# Fitting a nanobody to a charged helical surface

The target, a DUF1492 domain-containing protein from Anaerostipes hadrus, poses a mixed chemical problem. Its helices display acidic and basic side chains close to aromatic and aliphatic ones. A binder must cover nonpolar surface while accommodating nearby charges that are otherwise well solvated by water.

Target sequence: MEDLEIKEIEKKKRSLKRYKKNRALVNRLEEKLNLLDNRITSLRSPKLSDMPRGGTPITTEDLVSDKIELEERIERLKTKGKKLRSEILEEIDTLDEVKHAEILEMFFIDCMNPEDIAEAIPCNIRTVYRLYSEGVRLLTLNEQ

Starting nanobody: EVQLVESGGGLVQAGGSLRLSCVASGINLGDYDFAWYRQPPGNERDWVATIIDDSTSYADSVKGRFTVSRDNAKNTLYLQMNSLEPEDTATYYCWDDFHEIWGQGTLVTVSS

Predicted starting complex, target first:
Amino acid sequence: MEDLEIKEIEKKKRSLKRYKKNRALVNRLEEKLNLLDNRITSLRSPKLSDMPRGGTPITTEDLVSDKIELEERIERLKTKGKKLRSEILEEIDTLDEVKHAEILEMFFIDCMNPEDIAEAIPCNIRTVYRLYSEGVRLLTLNEQ
Amino acid sequence: EVQLVESGGGLVQAGGSLRLSCVASGINLGDYDFAWYRQPPGNERDWVATIIDDSTSYADSVKGRFTVSRDNAKNTLYLQMNSLEPEDTATYYCWDDFHEIWGQGTLVTVSS
């Protein structure tokens, strides 16, 4: 295997991960949004015993403004995610063999870990690795 | 449970050498592909090298100075670093792409 071929494999892996990385970021921001919602609900309570003492109070208006900004960012990332998902599926659909396409979809679209993939087929985990590695090598990226 | 543990980092003078180790557990190292990454202080992780079967590839900045090897009997991946320069200062990580597992990292500091 030549040096350039290994560098192309690394490039393909980075491209394939774009959707699952975007999905992970959306999930983290949605968790942050839930915490922000809980804090806003807490400030609307008659009891304010959990408020910071001796510092500048954080107002409900400030937290609501932060919530709106976070919601807008999440929406933009979800729109980007739909585009990434479609792009990656189109690339995967160019593979000649269904077995390679199915493995790459499980990994990069369904975001399954390799042990769950092995159970779902089923096959041993070394077979999952082989199909994954072959699929990545055979994949042709859309350079745009 | 798959785990990767790096070691061998330390302080070395420019022009010196170090060998880093990454011990794998929970998998047979010879069955999978591995990479070395490094994270310079205050920067993102950069790819250093990849080993697939017996074939290796290196980032241009380290080619000819760094060598990846493995010892399947010890389940260990190595990074031999020669002709070290201050820009090689970083925390070095081994990476298992298929299992998506990083080691904890080992710090390499190269002084002038």

All structures and binding effects here are inferred by computation, not observed in experiments. Residues are numbered sequentially along each chain, without an antibody numbering scheme. Each candidate is made from the best design so far, initially the starting nanobody, and compared with it. Changes always refer to the binder, whose binding loops are CDR1, CDR2 and CDR3.

## The three loops and their neighbors

Problem: S57 in CDR2 hydrogen-bonds to the side chain and backbone of target D3 and packs against D3 and I6. In the computational model, does S57L tighten or loosen the complex?

Solution: It loosens the modelled complex, so serine stays. Leucine lies against target D3, I6 and K7 but cannot replace the hydroxyl's hydrogen bonds. Binder T50 also loses its hydrogen bond to target E10. These polar losses probably outweigh the new contacts.

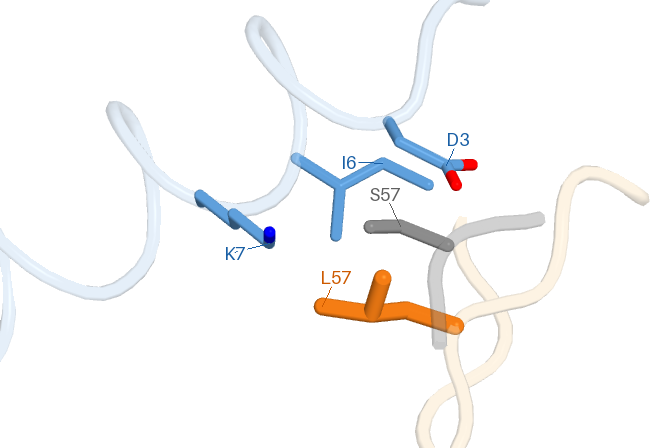
S57L beside target D3, I6 and K7, with the old side chain gray, the new one orange and target residues blue. Only one of the repeated predictions is pictured each time, with dashes for its possible hydrogen bonds; only those that persist from model to model count as bonds in the text.

Problem: L29 in CDR1 has no lasting contact with the target. Assume L29F is introduced. Is binding predicted to drop?

Solution: Yes, it is predicted to drop, and leucine stays. Phenylalanine makes no lasting contact either, yet the binder docks differently. The ring may reshape the loop, though the contacts do not reveal a cause.

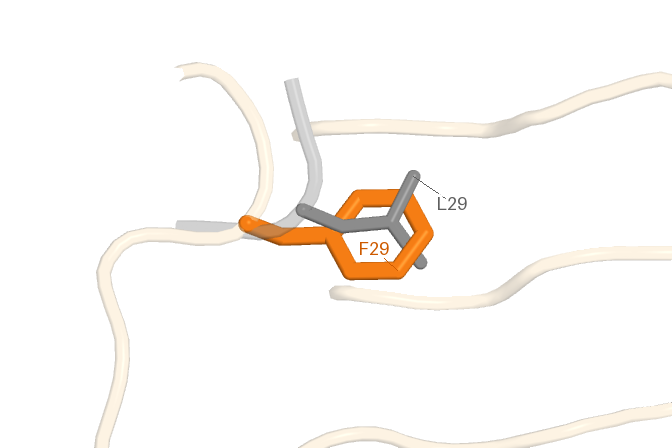
L29F, with the earlier binder superimposed on the candidate's pose and no target residue near enough to draw.

Problem: H99 in CDR3 only grazes target P114, E115 and I125. Is predicted binding gained or reduced with H99R?

Solution: Predicted binding is gained, and this becomes the best design so far. Arginine forms a salt bridge with target E115. Its length and dependable positive charge likely suit that carboxylate better than a shorter, mostly neutral histidine.

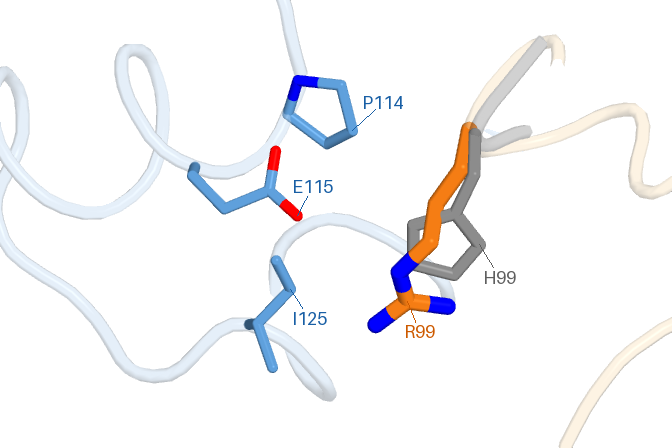
H99R with target P114, E115 and I125.

Problem: In CDR2, T56 brushes target D3 and I6, while the backbone of Y58 hydrogen-bonds to target K7. Is the T56E + Y58R variant expected to bind more tightly than the best design so far?

Solution: No, predicted binding is essentially unchanged, and neither change is adopted. The backbone hydrogen bond disappears, and both new residues only skim the target. Neither charge finds a partner there, which may explain the small effect.

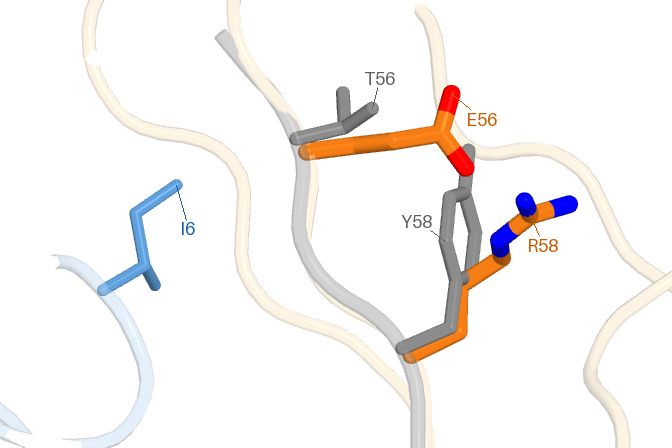
T56E + Y58R with target I6.

Problem: In CDR2, D53 has no lasting target contact, while S55 rests against target M1 and hydrogen-bonds to its backbone. Going by predicted binding, is D53P + S55K one to keep or toss?

Solution: Keep; predicted binding improves, and both changes join H99R in the best design so far. P53 packs against target Y129. K55 lies along target E5 and I6 and forms a salt bridge with E5. Binder D33 and E100 gain bridges to target K13 and K17, respectively, while binder D31 loses its bridge to target R126. Both new side chains plausibly help, but this candidate cannot separate their effects.

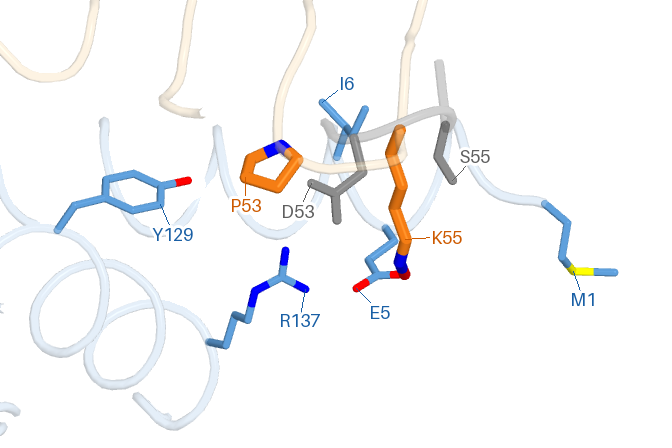
D53P + S55K with target M1, E5, I6, Y129 and R137.

## Around target E115, K13 and Y129

Problem: Binder R99 now packs against target P114 as well as pairing with E115. In the model, does the reversal R99H tighten or loosen the complex?

Solution: It loosens the modelled complex, so arginine stays. Histidine again makes only glancing contact, and binder P53 leaves target Y129. The E115 salt bridge appears to remain valuable alongside the new CDR2 residues.

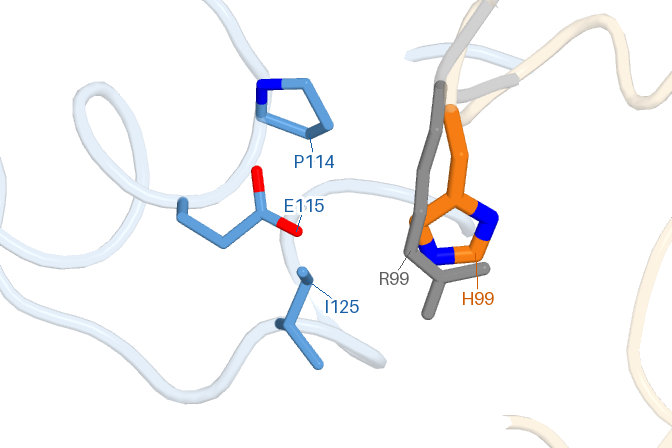
R99H with target P114, E115 and I125.

Problem: D33 in CDR1 forms a salt bridge with target K13, and both hydrogen-bonds to and packs against target Y129. Binder R99 contacts target P114 and E115. Assume D33E + R99H is introduced. Is binding predicted to drop?

Solution: Yes, it is predicted to drop steeply, and the pair is discarded. H99 touches P114 but lacks the E115 bridge. E33 keeps the K13 bridge, but it holds Y129 only through a backbone hydrogen bond and approaches the like charge of target E10. The loss exceeds that of R99H alone, suggesting that glutamate's extra length adds a penalty.

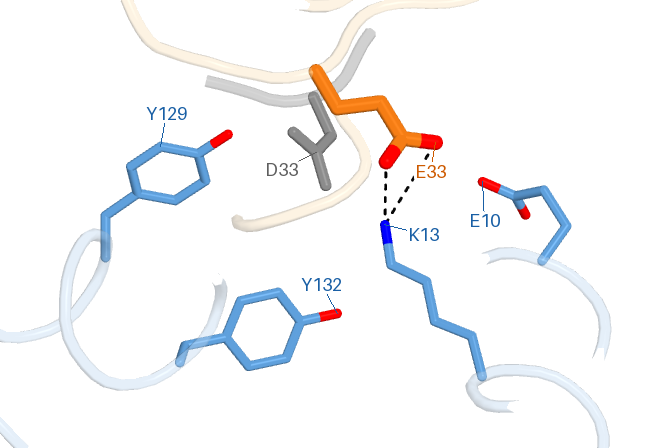
D33E with target E10, K13, Y129 and Y132.

Problem: Binder D33 still links target K13 and Y129. Is predicted binding gained or reduced with D33W?

Solution: Predicted binding is greatly reduced, so aspartate stays. Tryptophan spreads over target I6, I9, E10 and K13 and hydrogen-bonds to E10, but gives up the salt bridge and the Y129 contacts. Together with D33E, this suggests that the position needs both a negative charge and a short reach.

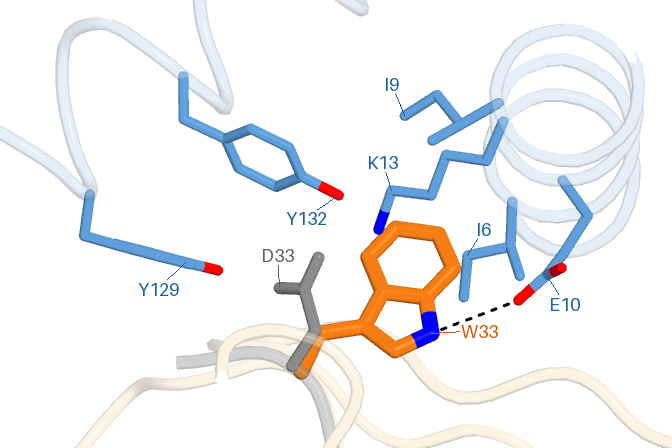
D33W with target I6, I9, E10, K13, Y129 and Y132.

Problem: Y32 in CDR1 packs against target R126 and Y129. Is the Y32E variant expected to bind more tightly than the best design so far?

Solution: No, predicted binding is weaker, and tyrosine stays. Glutamate still touches Y129 but loses R126, forming no salt bridge despite their opposite charges. A broad ring probably covers these side chains better.

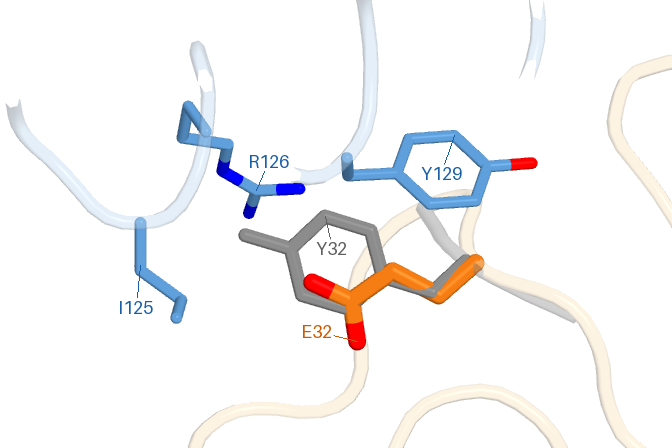
Y32E with target I125, R126 and Y129.

Problem: P53 in CDR2 rests against target Y129. On predicted binding, is P53V one to keep or toss?

Solution: Toss; predicted binding worsens. Valine makes no lasting target contact, and the return of the bridge from binder D31 to target R126 does not compensate. Proline seems to contribute in its own right, perhaps through its ring shape or by restraining the loop.

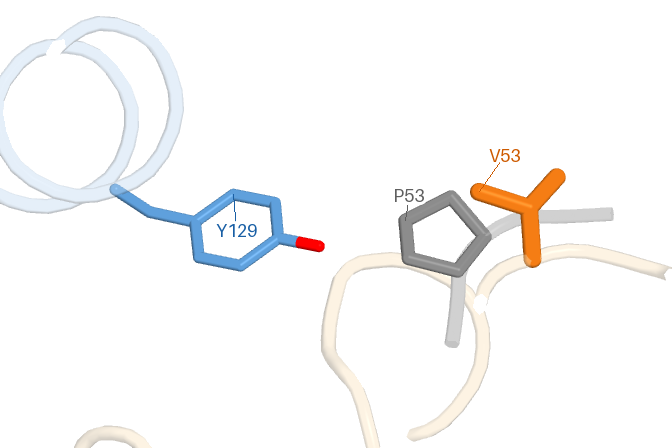
P53V with target Y129.

## CDR2 and the CDR3 patch

Problem: Binder S57 hydrogen-bonds to target D3 and touches I6, while binder R99 contacts target P114 and E115. In the model, does S57K + R99S tighten or loosen the complex?

Solution: It loosens the modelled complex greatly, and neither change is kept. K57 packs against target I6 and K7 and gains a salt bridge with E10, but the D3 hydrogen bond and the E115 bridge are gone. The pose shifts, and binder D33 and P53 lose target Y129. Either change could be responsible, or both.

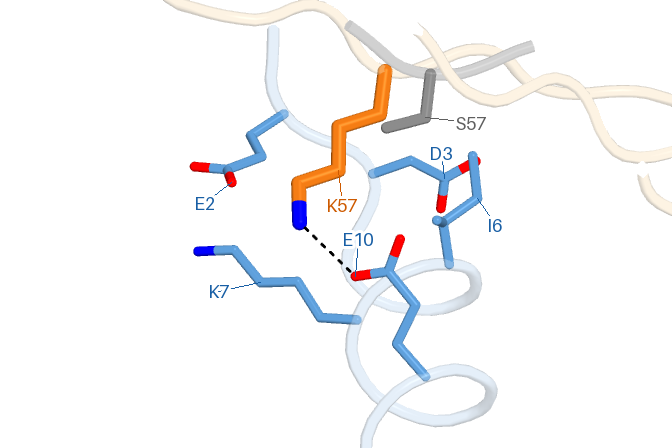
S57K with target E2, D3, I6, K7 and E10.

Problem: F98 in CDR3 nestles among target F107, P114, I125, V128, Y129 and Y132. Assume F98L is introduced. Is binding predicted to drop?

Solution: Yes, it is predicted to drop sharply, so phenylalanine stays. Leucine no longer reaches I125 or V128, and binder D33 loses its hold on target Y129. The smaller side chain probably underfills this hydrophobic pocket.

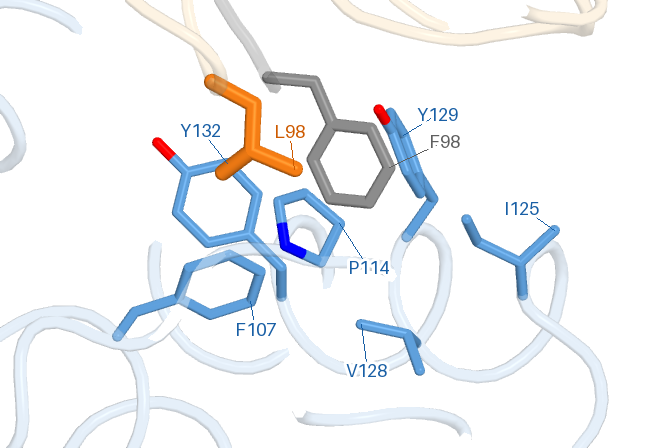
F98L with target F107, P114, I125, V128, Y129 and Y132.

Problem: Y58 in CDR2 now only brushes target D3. Is predicted binding gained or reduced with Y58F?

Solution: Neither; predicted binding is about the same, and tyrosine is retained. Phenylalanine makes the same marginal contact, so the hydroxyl appears to add little at this edge of the interface.

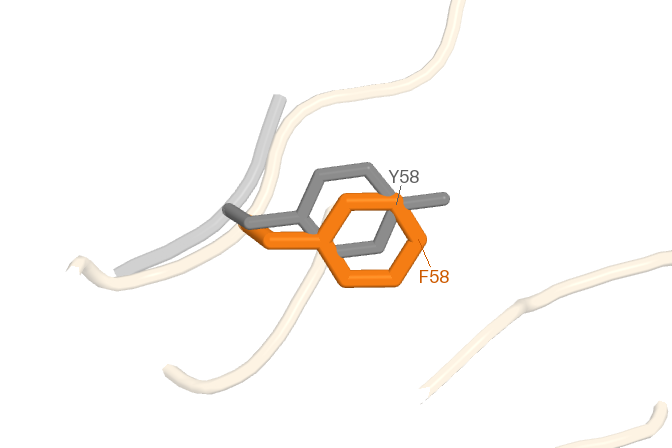
Y58F, with no target residue near enough to draw.

Problem: Binder R99 lies against target P114 and pairs with E115. Is the R99I variant expected to bind more tightly than the best design so far?

Solution: No, predicted binding is far weaker, and arginine stays. Isoleucine hardly touches P114 and cannot form a salt bridge. Binder D33 and P53 also stop packing against target Y129. As with histidine, the likely shortfall is in reach and positive charge.

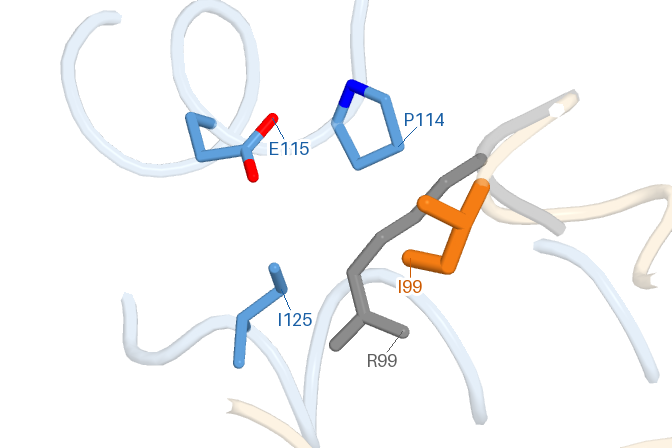
R99I with target P114, E115 and I125.

Problem: E100 in CDR3 forms salt bridges with target K17 and K20. By predicted binding, is E100T one to keep or toss?

Solution: Toss; predicted binding worsens. Short, neutral threonine only grazes the lysines, so the lost charge pairing is the likely cause.

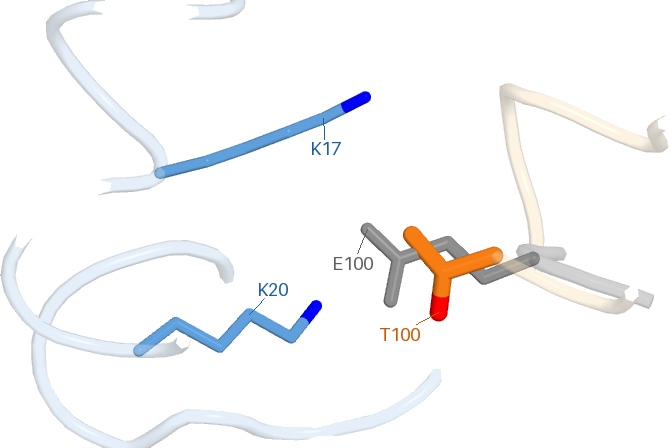
E100T with target K17 and K20.

## What the target wants from a binder

The best design overall carries D53P + S55K + H99R. It is predicted to bind better than the starting nanobody, and its modelled interface is a confident prediction.

Final nanobody: EVQLVESGGGLVQAGGSLRLSCVASGINLGDYDFAWYRQPPGNERDWVATIIPDKTSYADSVKGRFTVSRDNAKNTLYLQMNSLEPEDTATYYCWDDFREIWGQGTLVTVSS

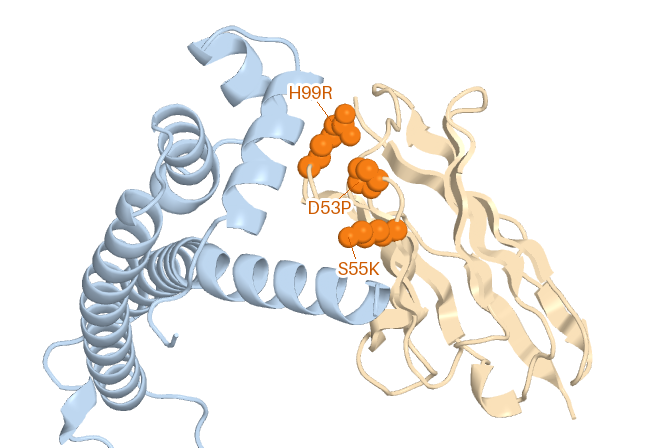
The whole final complex, with the target pale blue, the binder pale orange and side chains that differ from the start as orange spheres.

The predictions favor an aromatic anchor flanked by well-placed charges. Binder F98 fills the hydrophobic pocket, while binder Y32 and P53 pack against target Y129. Binder position 33 suits a short acid that links target K13 and Y129, position 99 a long cation for target E115, and position 100 an acid for target K17 and K20. Binder D97 also bridges target K13 and K17, though it sits near the like-charged E10 and is never varied.

In CDR2, the predictions favor serine at 57 for its hydrogen bond to target D3. K55 pairs with target E5, but its benefit is not tested apart from P53. Positions 56 and 58 appear tolerant of the few changes tried.

The models advise against shrinking the anchor at 98, lengthening the side chain at 33, replacing the rings at 32 and 53, or removing the charges at 99 and 100. They also disfavor trading the hydroxyl at 57 for hydrophobic bulk, and placing phenylalanine at 29, even though that position has no lasting contact with the target.